Side-chain requirements for a nanobody against a Desulfovibrio cation transporter

The site on this Desulfovibrio cation transporter mixes hydrophobic side chains with lysines and arginines, spread across helices, strands and loops. A binder must cover the nonpolar surface while compensating any charged or polar groups that it shields from water. The binder here is a 124-residue nanobody (VHH).

Target sequence, possibly one domain of the transporter: MKALHLLKYVRSFVDGRVRIRHPALHDASVAALAEARMKTIAGVASVECNPVSGSVLITYDSKIIPKDRLFAIGEAWAVYLDKVKTGKAADVPEF

Starting nanobody: EVQLVESGGGVVQPGGSLRLSCAASGFTISNYLLYWYRQAAGIERELIASIIGRDFTPYVDSVKGRFTISRDNSENTMYLQMNSLRAEDTGLYYCAAQLDEYYDPDGGDFLDYWGQGTLVTVSS

Folding the sequences together gives this model.
Amino acid sequence: MKALHLLKYVRSFVDGRVRIRHPALHDASVAALAEARMKTIAGVASVECNPVSGSVLITYDSKIIPKDRLFAIGEAWAVYLDKVKTGKAADVPEF
Amino acid sequence: EVQLVESGGGVVQPGGSLRLSCAASGFTISNYLLYWYRQAAGIERELIASIIGRDFTPYVDSVKGRFTISRDNSENTMYLQMNSLRAEDTGLYYCAAQLDEYYDPDGGDFLDYWGQGTLVTVSS
């Protein structure tokens, strides 16, 4: 992995539960998109966005989704959110 | 009175090994997300390794397999074992810590603690 964009946005990471804060998540439409897409991923049990705080809380079953895959998905989202924050063209991550 | 103090840097030949220590005082590292960064001259500080879960220790590709991050909660100290060192590993190495929000039920307070750095020079 060439860069670790995700790690600076992690606010909590314990087994089965991760919280991310990102400035782009203050936009309710961005938060809703992230919530909808993350819910479709096998092993993700819940996704709860809060546009007021710019955060998302994700719970997952580590027996279904390996940590490496979850991290890779999160990295792609962190890159996307960075681009959205700066007003650049960005493709929504596919998984 | 929060402090992170790095030690263990020095001059070493290519292929050699060093073990860096990051001793914490004023807080207990067990509740923190933990990081090692490095900075070569003229380059942005680079995150190279972290401990962000019990068994989750991600590394950048350039150090994966050569460096091992670890912690000893009883000594309140984080470590970076660096093996097979290369000239491009030369730089100033910093440790950093951030409170995991799981352990702050009132939410919202993030504290970024940084050490002052320890110098690693890999030269023949």

All structures and binding outcomes are predictions, with no experimental measurements behind them. Each step applies script-chosen mutations to the parent, the best design so far, and is compared with it. Numbering is sequential along each chain rather than by an antibody scheme, and mutations are always in the binder.

1. D100N+E101Y changes neighbouring acidic residues in CDR3. Asp100 hydrogen-bonds to target Ser12, while Glu101 lies against target Arg11, pairs with its backbone and forms a salt bridge with target Arg21. The variant is predicted to bind worse, and the parent stays. No reliable model of the complex emerges. Removing negative charge beside arginines is a plausible cost, but the two mutations cannot be separated here.

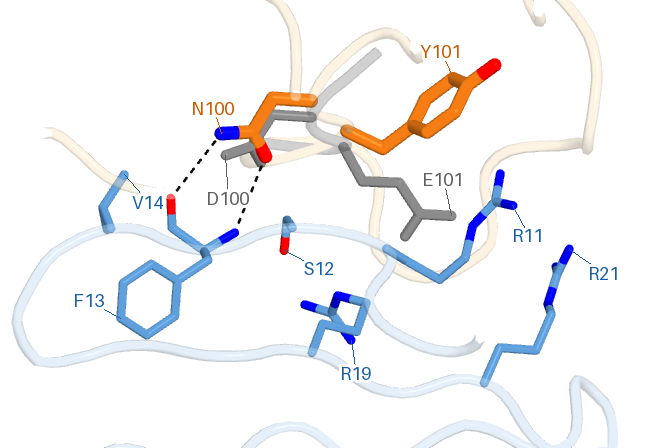
D100N+E101Y near target Arg11, Ser12, Arg19 and Arg21, with old side chains in gray, new ones in orange and target residues in blue. Dashes in these pictures mark polar contacts in a single prediction; some don't hold up in repeat predictions, and the text doesn't count them.

2. Q98R replaces a CDR3 glutamine that only grazes target Val10 and Arg11. The mutation is predicted to be helpful and is carried forward. Arg98 rests against target Arg11 despite their like charges. Elsewhere, binder Asp55 gains a salt bridge with target Lys67, and binder Phe110 loses its packing against Arg11. The longer side chain may add enough contact to outweigh the repulsion.

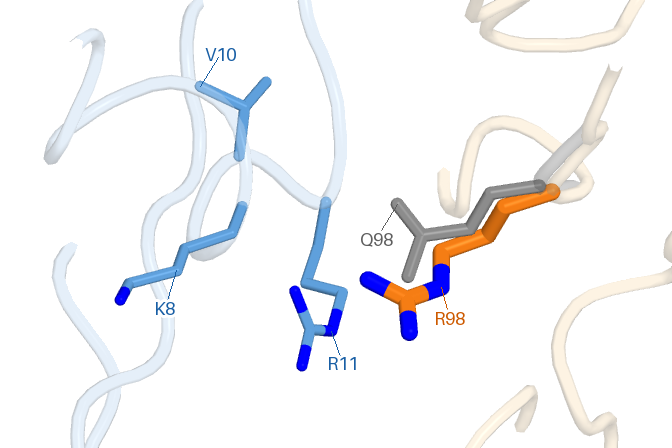
Q98R beside target Lys8, Val10 and Arg11.

3. I52G removes a CDR2 side chain that sits against target Leu7 and Phe13. Predicted binding is far worse, so the parent is kept. The variant cannot be placed on the target with confidence. Glycine probably leaves a gap in the hydrophobic contact and may also loosen the loop.

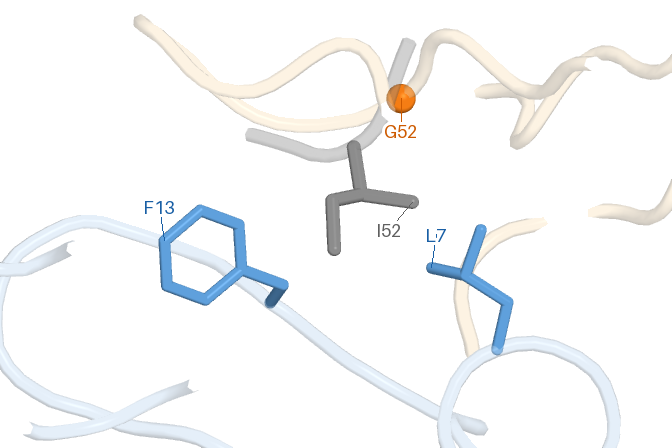
I52G with target Leu7 and Phe13.

4. L33F+D100N alters CDR1 and CDR3. Leu33 contacts target Val10 and Arg11, while Asp100 touches target Ser12 and hydrogen-bonds to it and to the Phe13 backbone. This design is predicted to bind better and becomes the parent. Phe33 spans target Val10 through Phe13, and Asn100 keeps the earlier contacts except the Ser12 hydrogen bond. Binder Glu101 trades its salt bridge with target Arg21 for one with Arg11, while binder Pro58 and Arg98 lose packing against target Phe71 and Arg11, respectively. The ring's wider coverage is a likely benefit, although neither mutation is tested alone.

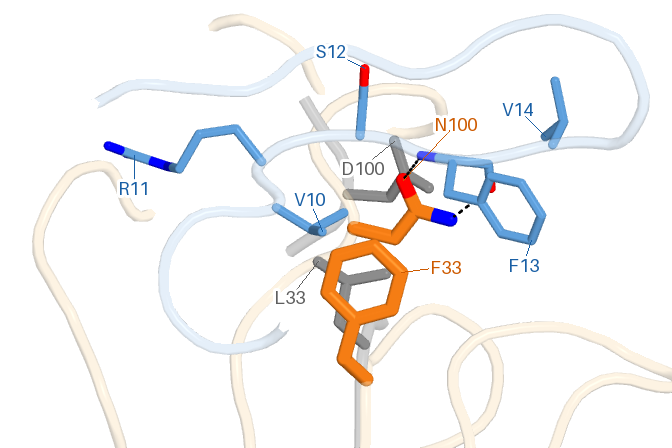
L33F+D100N along target residues Val10 to Val14.

5. S50G+Y103D changes Ser50 in CDR2, which brushes target Leu7, and Tyr103 in CDR3, which brushes target Val14. The pair is predicted to be harmless but offers no clear gain and is not retained. Neither new residue keeps a steady contact. Binder Tyr35 meets target Leu7, and binder Asp106 gains a salt bridge with target Arg19 and a hydrogen bond to target Asn50. These gains may offset binder Glu101 losing its backbone pairing and packing with target Arg11.

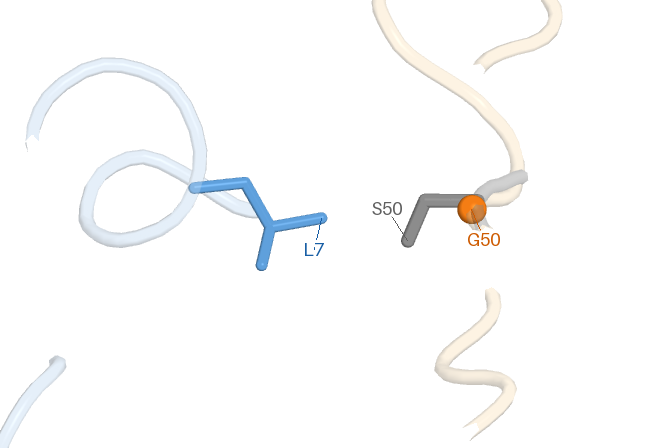
S50G next to target Leu7.

6. N100F+E101D acts on CDR3, where Asn100 touches target Ser12 and hydrogen-bonds to the Phe13 backbone. Glu101 pairs with the backbone of target Arg11 and forms salt bridges with Arg11 and Arg19. The variant is predicted to bind far worse and is discarded. Its binding geometry is uncertain. Aspartate keeps the charge with less reach, and the bulky phenylalanine side chain cannot hydrogen-bond, so either could be responsible.

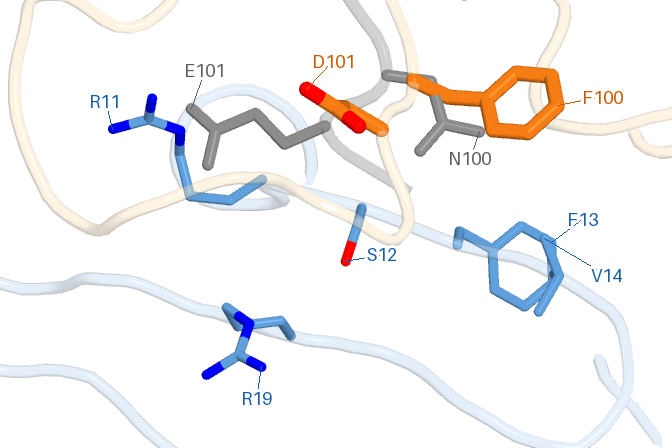
N100F+E101D near target Arg11, Ser12, Phe13 and Arg19.

7. F33I+P58Y replaces the CDR1 ring that covers target Val10 through Phe13 and a CDR2 proline that rests on target Leu7. The combination is predicted to be very harmful, and the parent stands. No dependable complex is obtained. Isoleucine may cover less surface, while tyrosine may crowd the interface or remove a useful backbone constraint.

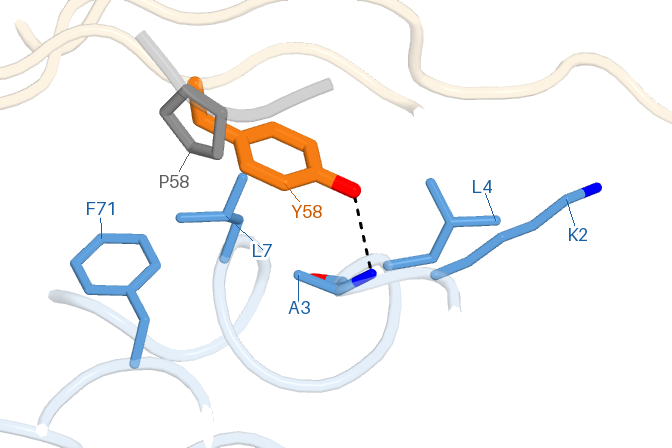
P58Y with target Leu4, Leu7 and Phe71 among the surrounding residues.

8. F56I+N100S changes Phe56 in CDR2, which lies against target Lys67 and Phe71, and Asn100, which contacts target Ser12 and the Phe13 backbone. Binding is predicted to be far worse, and neither mutation is kept. With no trustworthy placement, the cause remains open. Loss of aromatic packing and the shorter reach of serine are both candidates.

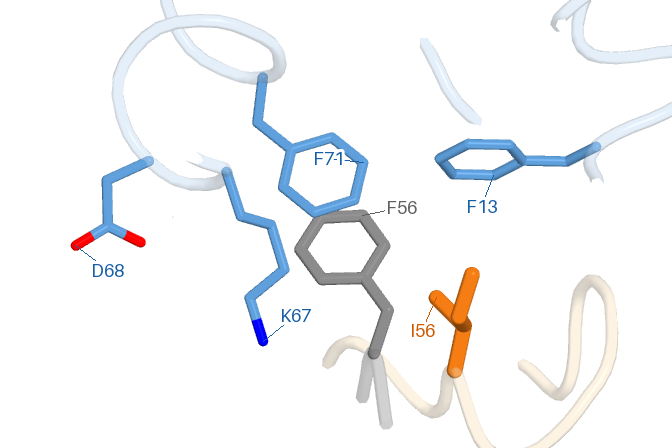
F56I near target Phe13, Lys67, Asp68 and Phe71.

9. R98Q+E101G restores the original glutamine at one CDR3 position and removes the side chain at another. In the parent, Arg98 contacts target Lys8 and hydrogen-bonds to its backbone, while Glu101 engages target Arg11 and Arg19. The design is predicted to bind far worse and is dropped. Its contacts cannot be assigned reliably. Reversing step 2 probably contributes, and glycine cannot supply the salt bridges.

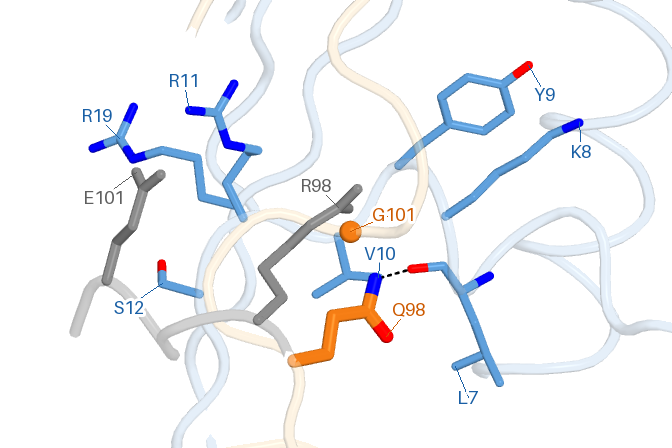
R98Q+E101G with target Lys8, Arg11, Arg19 and their neighbours.

10. R98L+E101Q places uncharged side chains at the same positions, replacing the partners of target Lys8 and of target Arg11 and Arg19. The pair is predicted to be harmful, leaving the parent unchanged. Leu98 makes only glancing contact, and Gln101 keeps the backbone pairing with Arg11 without the salt bridges. New hydrogen bonds from binder Asp106 to target Asn50 and from the binder Gly108 backbone to target Arg21 apparently do not compensate.

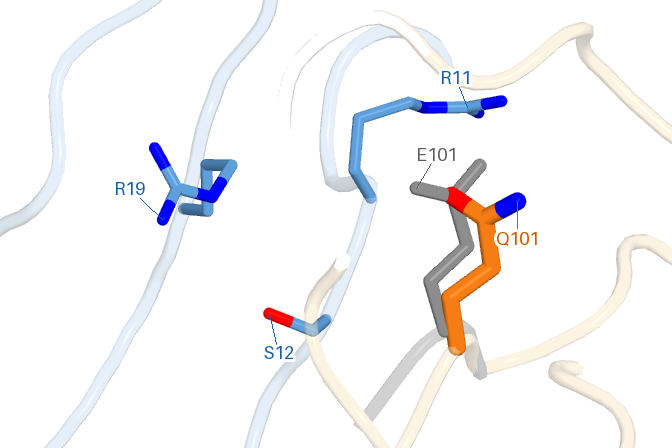
E101Q beside target Arg11, Ser12 and Arg19.

11. S50V+P58W enlarges two CDR2 residues at target Leu7, which Ser50 grazes and Pro58 contacts more fully. The result is predicted to bind far worse and is set aside. Val50 now meets Leu7, and Trp58 reaches target Ala3 and Leu4. However, binder framework residues Leu47 and Val60 lose packing against Leu7 and Leu4, respectively, and binder Asp61 loses its backbone pairing with target Met1. The added bulk appears to displace existing contacts.

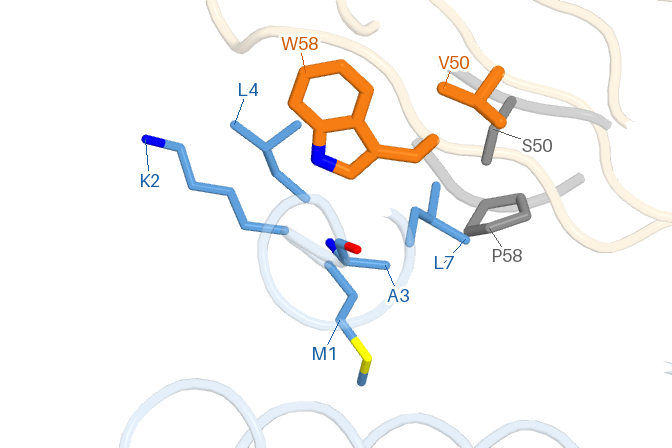
S50V+P58W near target Met1, Ala3, Leu4 and Leu7.

12. F56R puts a positive charge in place of the CDR2 ring that contacts target Lys67 and Phe71. The mutation is predicted to be very harmful and is rejected. Arg56 forms a salt bridge with target Asp68 and still touches Phe71. Binder Ile52 shifts from target Phe13 to Phe71, and binder Asp61 loses its backbone pairing and packing with target Met1. The salt bridge seems a poor substitute for the ring's fit against this patch.

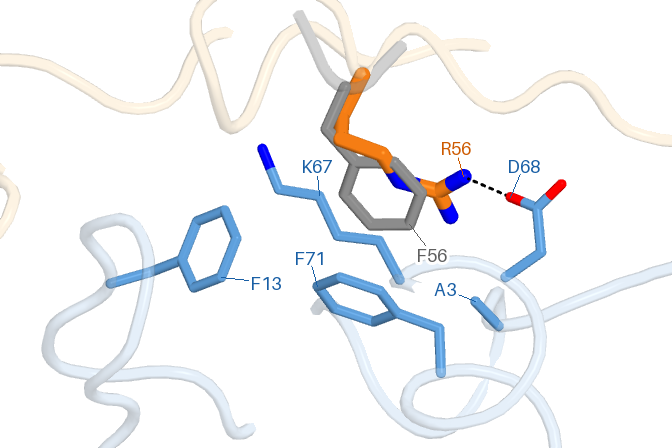
F56R with target Phe13, Lys67, Asp68 and Phe71.

13. R98N+N100D changes the CDR3 residues that hydrogen-bond to the target backbone at Lys8 and Phe13, respectively. Predicted binding is far worse, and the parent remains. Asn98 scarcely reaches Lys8, while Asp100 keeps the Phe13 bond but loses packing against target Ser12. Binder Tyr35 gains contact with target Leu7, and binder Glu101 gains a salt bridge with target Arg21. Losing arginine's reach would fit step 2, though the contacts do not fully explain so large a decline.

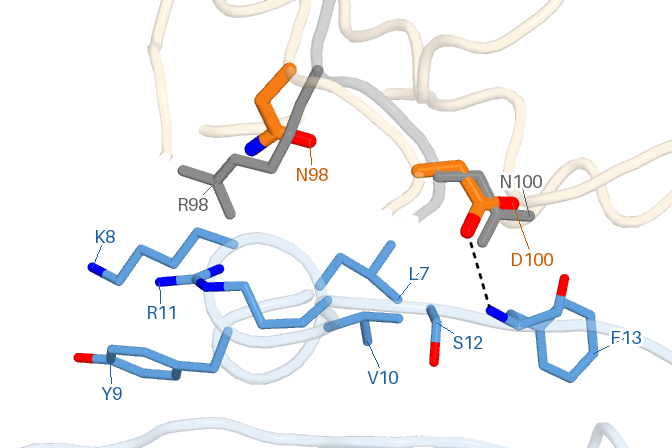
R98N+N100D along target residues Leu7 to Phe13.

14. R54D reverses the charge of a CDR2 residue that has no persistent contact with the target. The variant is predicted to bind about as well as the parent, which is kept. Asp54 also finds no steady partner, suggesting that this position is too far from the target for its charge to matter much.

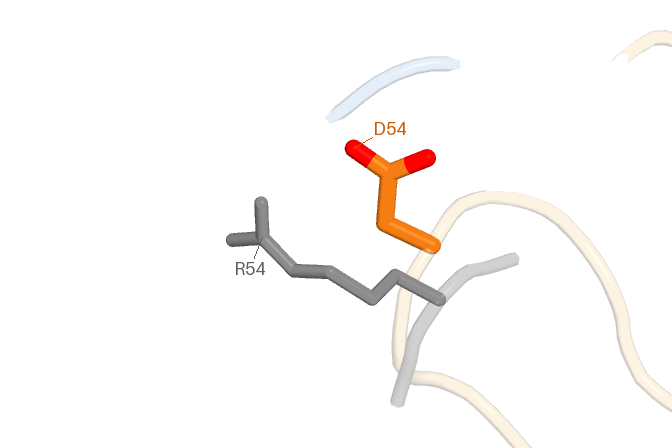
R54D, with no target residue close enough to be drawn.

15. E101T+D109Q neutralizes two CDR3 acids. Glu101 forms salt bridges with target Arg11 and Arg19, and Asp109 also pairs with Arg11. The design is predicted to bind worse and is not adopted. Thr101 preserves the backbone pairing and adds a hydrogen bond to the Arg11 backbone, while Gln109 makes no lasting contact. As in step 10, neutral hydrogen bonds seem unable to replace charge pairing.

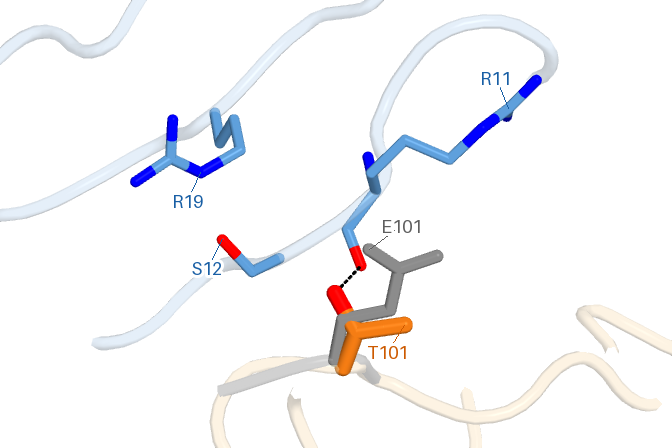
E101T beside target Arg11, Ser12 and Arg19.

16. F110D replaces a CDR3 ring that only skims target Arg11 and Arg21. The mutation is predicted to be harmless, with little change either way, and is not carried forward. Asp110 forms no stable contact. The ring probably contributes little in this parent, and placing an acid near arginines does not guarantee a salt bridge.

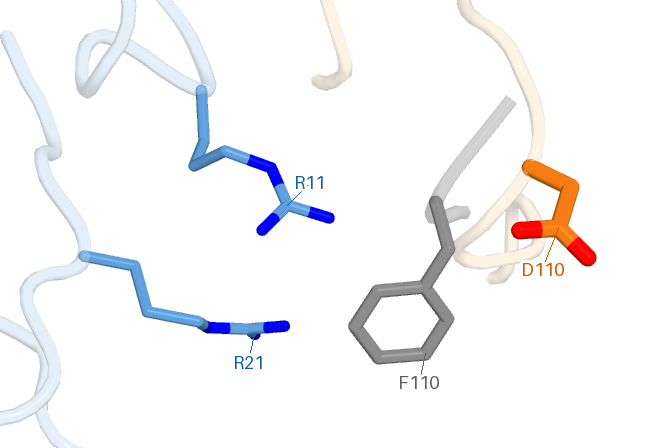
F110D near target Arg11 and Arg21.

17. Y35R+I52L changes Tyr35 in CDR1, which lightly touches target Leu7, and Ile52 in CDR2, which contacts target Leu7 and Phe13. The variant is predicted to bind better and replaces the parent. Arg35 hydrogen-bonds to the Leu7 backbone, while Leu52 keeps the earlier contacts and also reaches target Phe71. The gain could come from the new hydrogen bond, the broader hydrophobic packing or both.

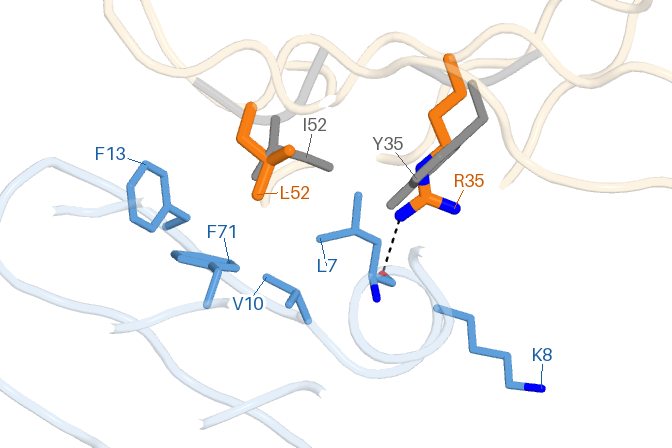
Y35R+I52L with target Leu7, Phe13, Phe71 and nearby residues.

The best design overall comes from step 17. It carries L33F+Y35R+I52L+Q98R+D100N and is predicted to bind far better than the starting nanobody, with a confidently modelled interface.

Final nanobody: EVQLVESGGGVVQPGGSLRLSCAASGFTISNYFLRWYRQAAGIERELIASILGRDFTPYVDSVKGRFTISRDNSENTMYLQMNSLRAEDTGLYYCAARLNEYYDPDGGDFLDYWGQGTLVTVSS

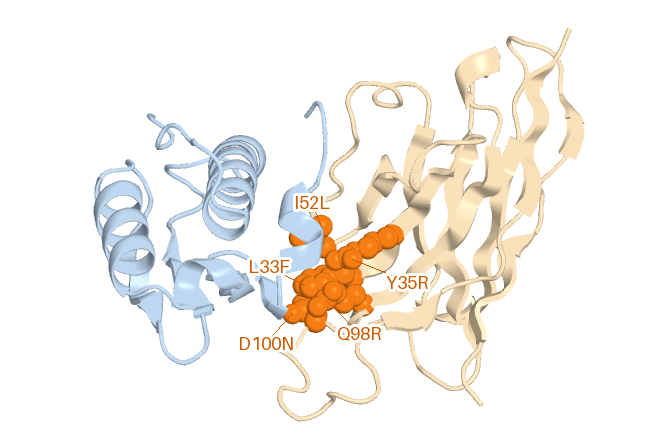
The whole final complex, with the target in pale blue, the binder in pale orange and the side chains that differ from the start as orange spheres.

The predictions favor a binder that covers the target's hydrophobic surface with closely fitting side chains. Binder Leu52 and Phe56 together cover target Leu7, Phe13 and Phe71, and single mutations support a substantial aliphatic residue at 52 and phenylalanine over arginine at 56. An aromatic ring at binder position 33 spans target Val10 through Phe13. Binder Leu47 and Val60 meet target Leu4, while binder Tyr59 and Asp61 pair with the backbone of target Met1.

For the polar surface, the predictions favor hydrogen-bond donors that reach the target backbone: binder Arg35, Arg98 and Asn100 meet it at Leu7, Lys8 and Phe13, respectively. Of these, only Arg98 is supported by a mutation made alone, and it suggests that a basic site can accept arginine. Glutamate at binder position 101 complements target Arg11 and Arg19. Every variant replacing it, even with aspartate, is predicted to bind worse, although each also carries a second mutation.

The changes to avoid, on these predictions, are stripping the side chain from binder position 52, replacing the ring at 56, shortening Arg98, and shortening or neutralizing Glu101. Large aromatics at 58 also look unfavorable, though they appear only in paired mutations. Binder positions 54, 103 and 110 accept aspartate with little predicted effect, so added negative charge seems of little use without a partner within reach.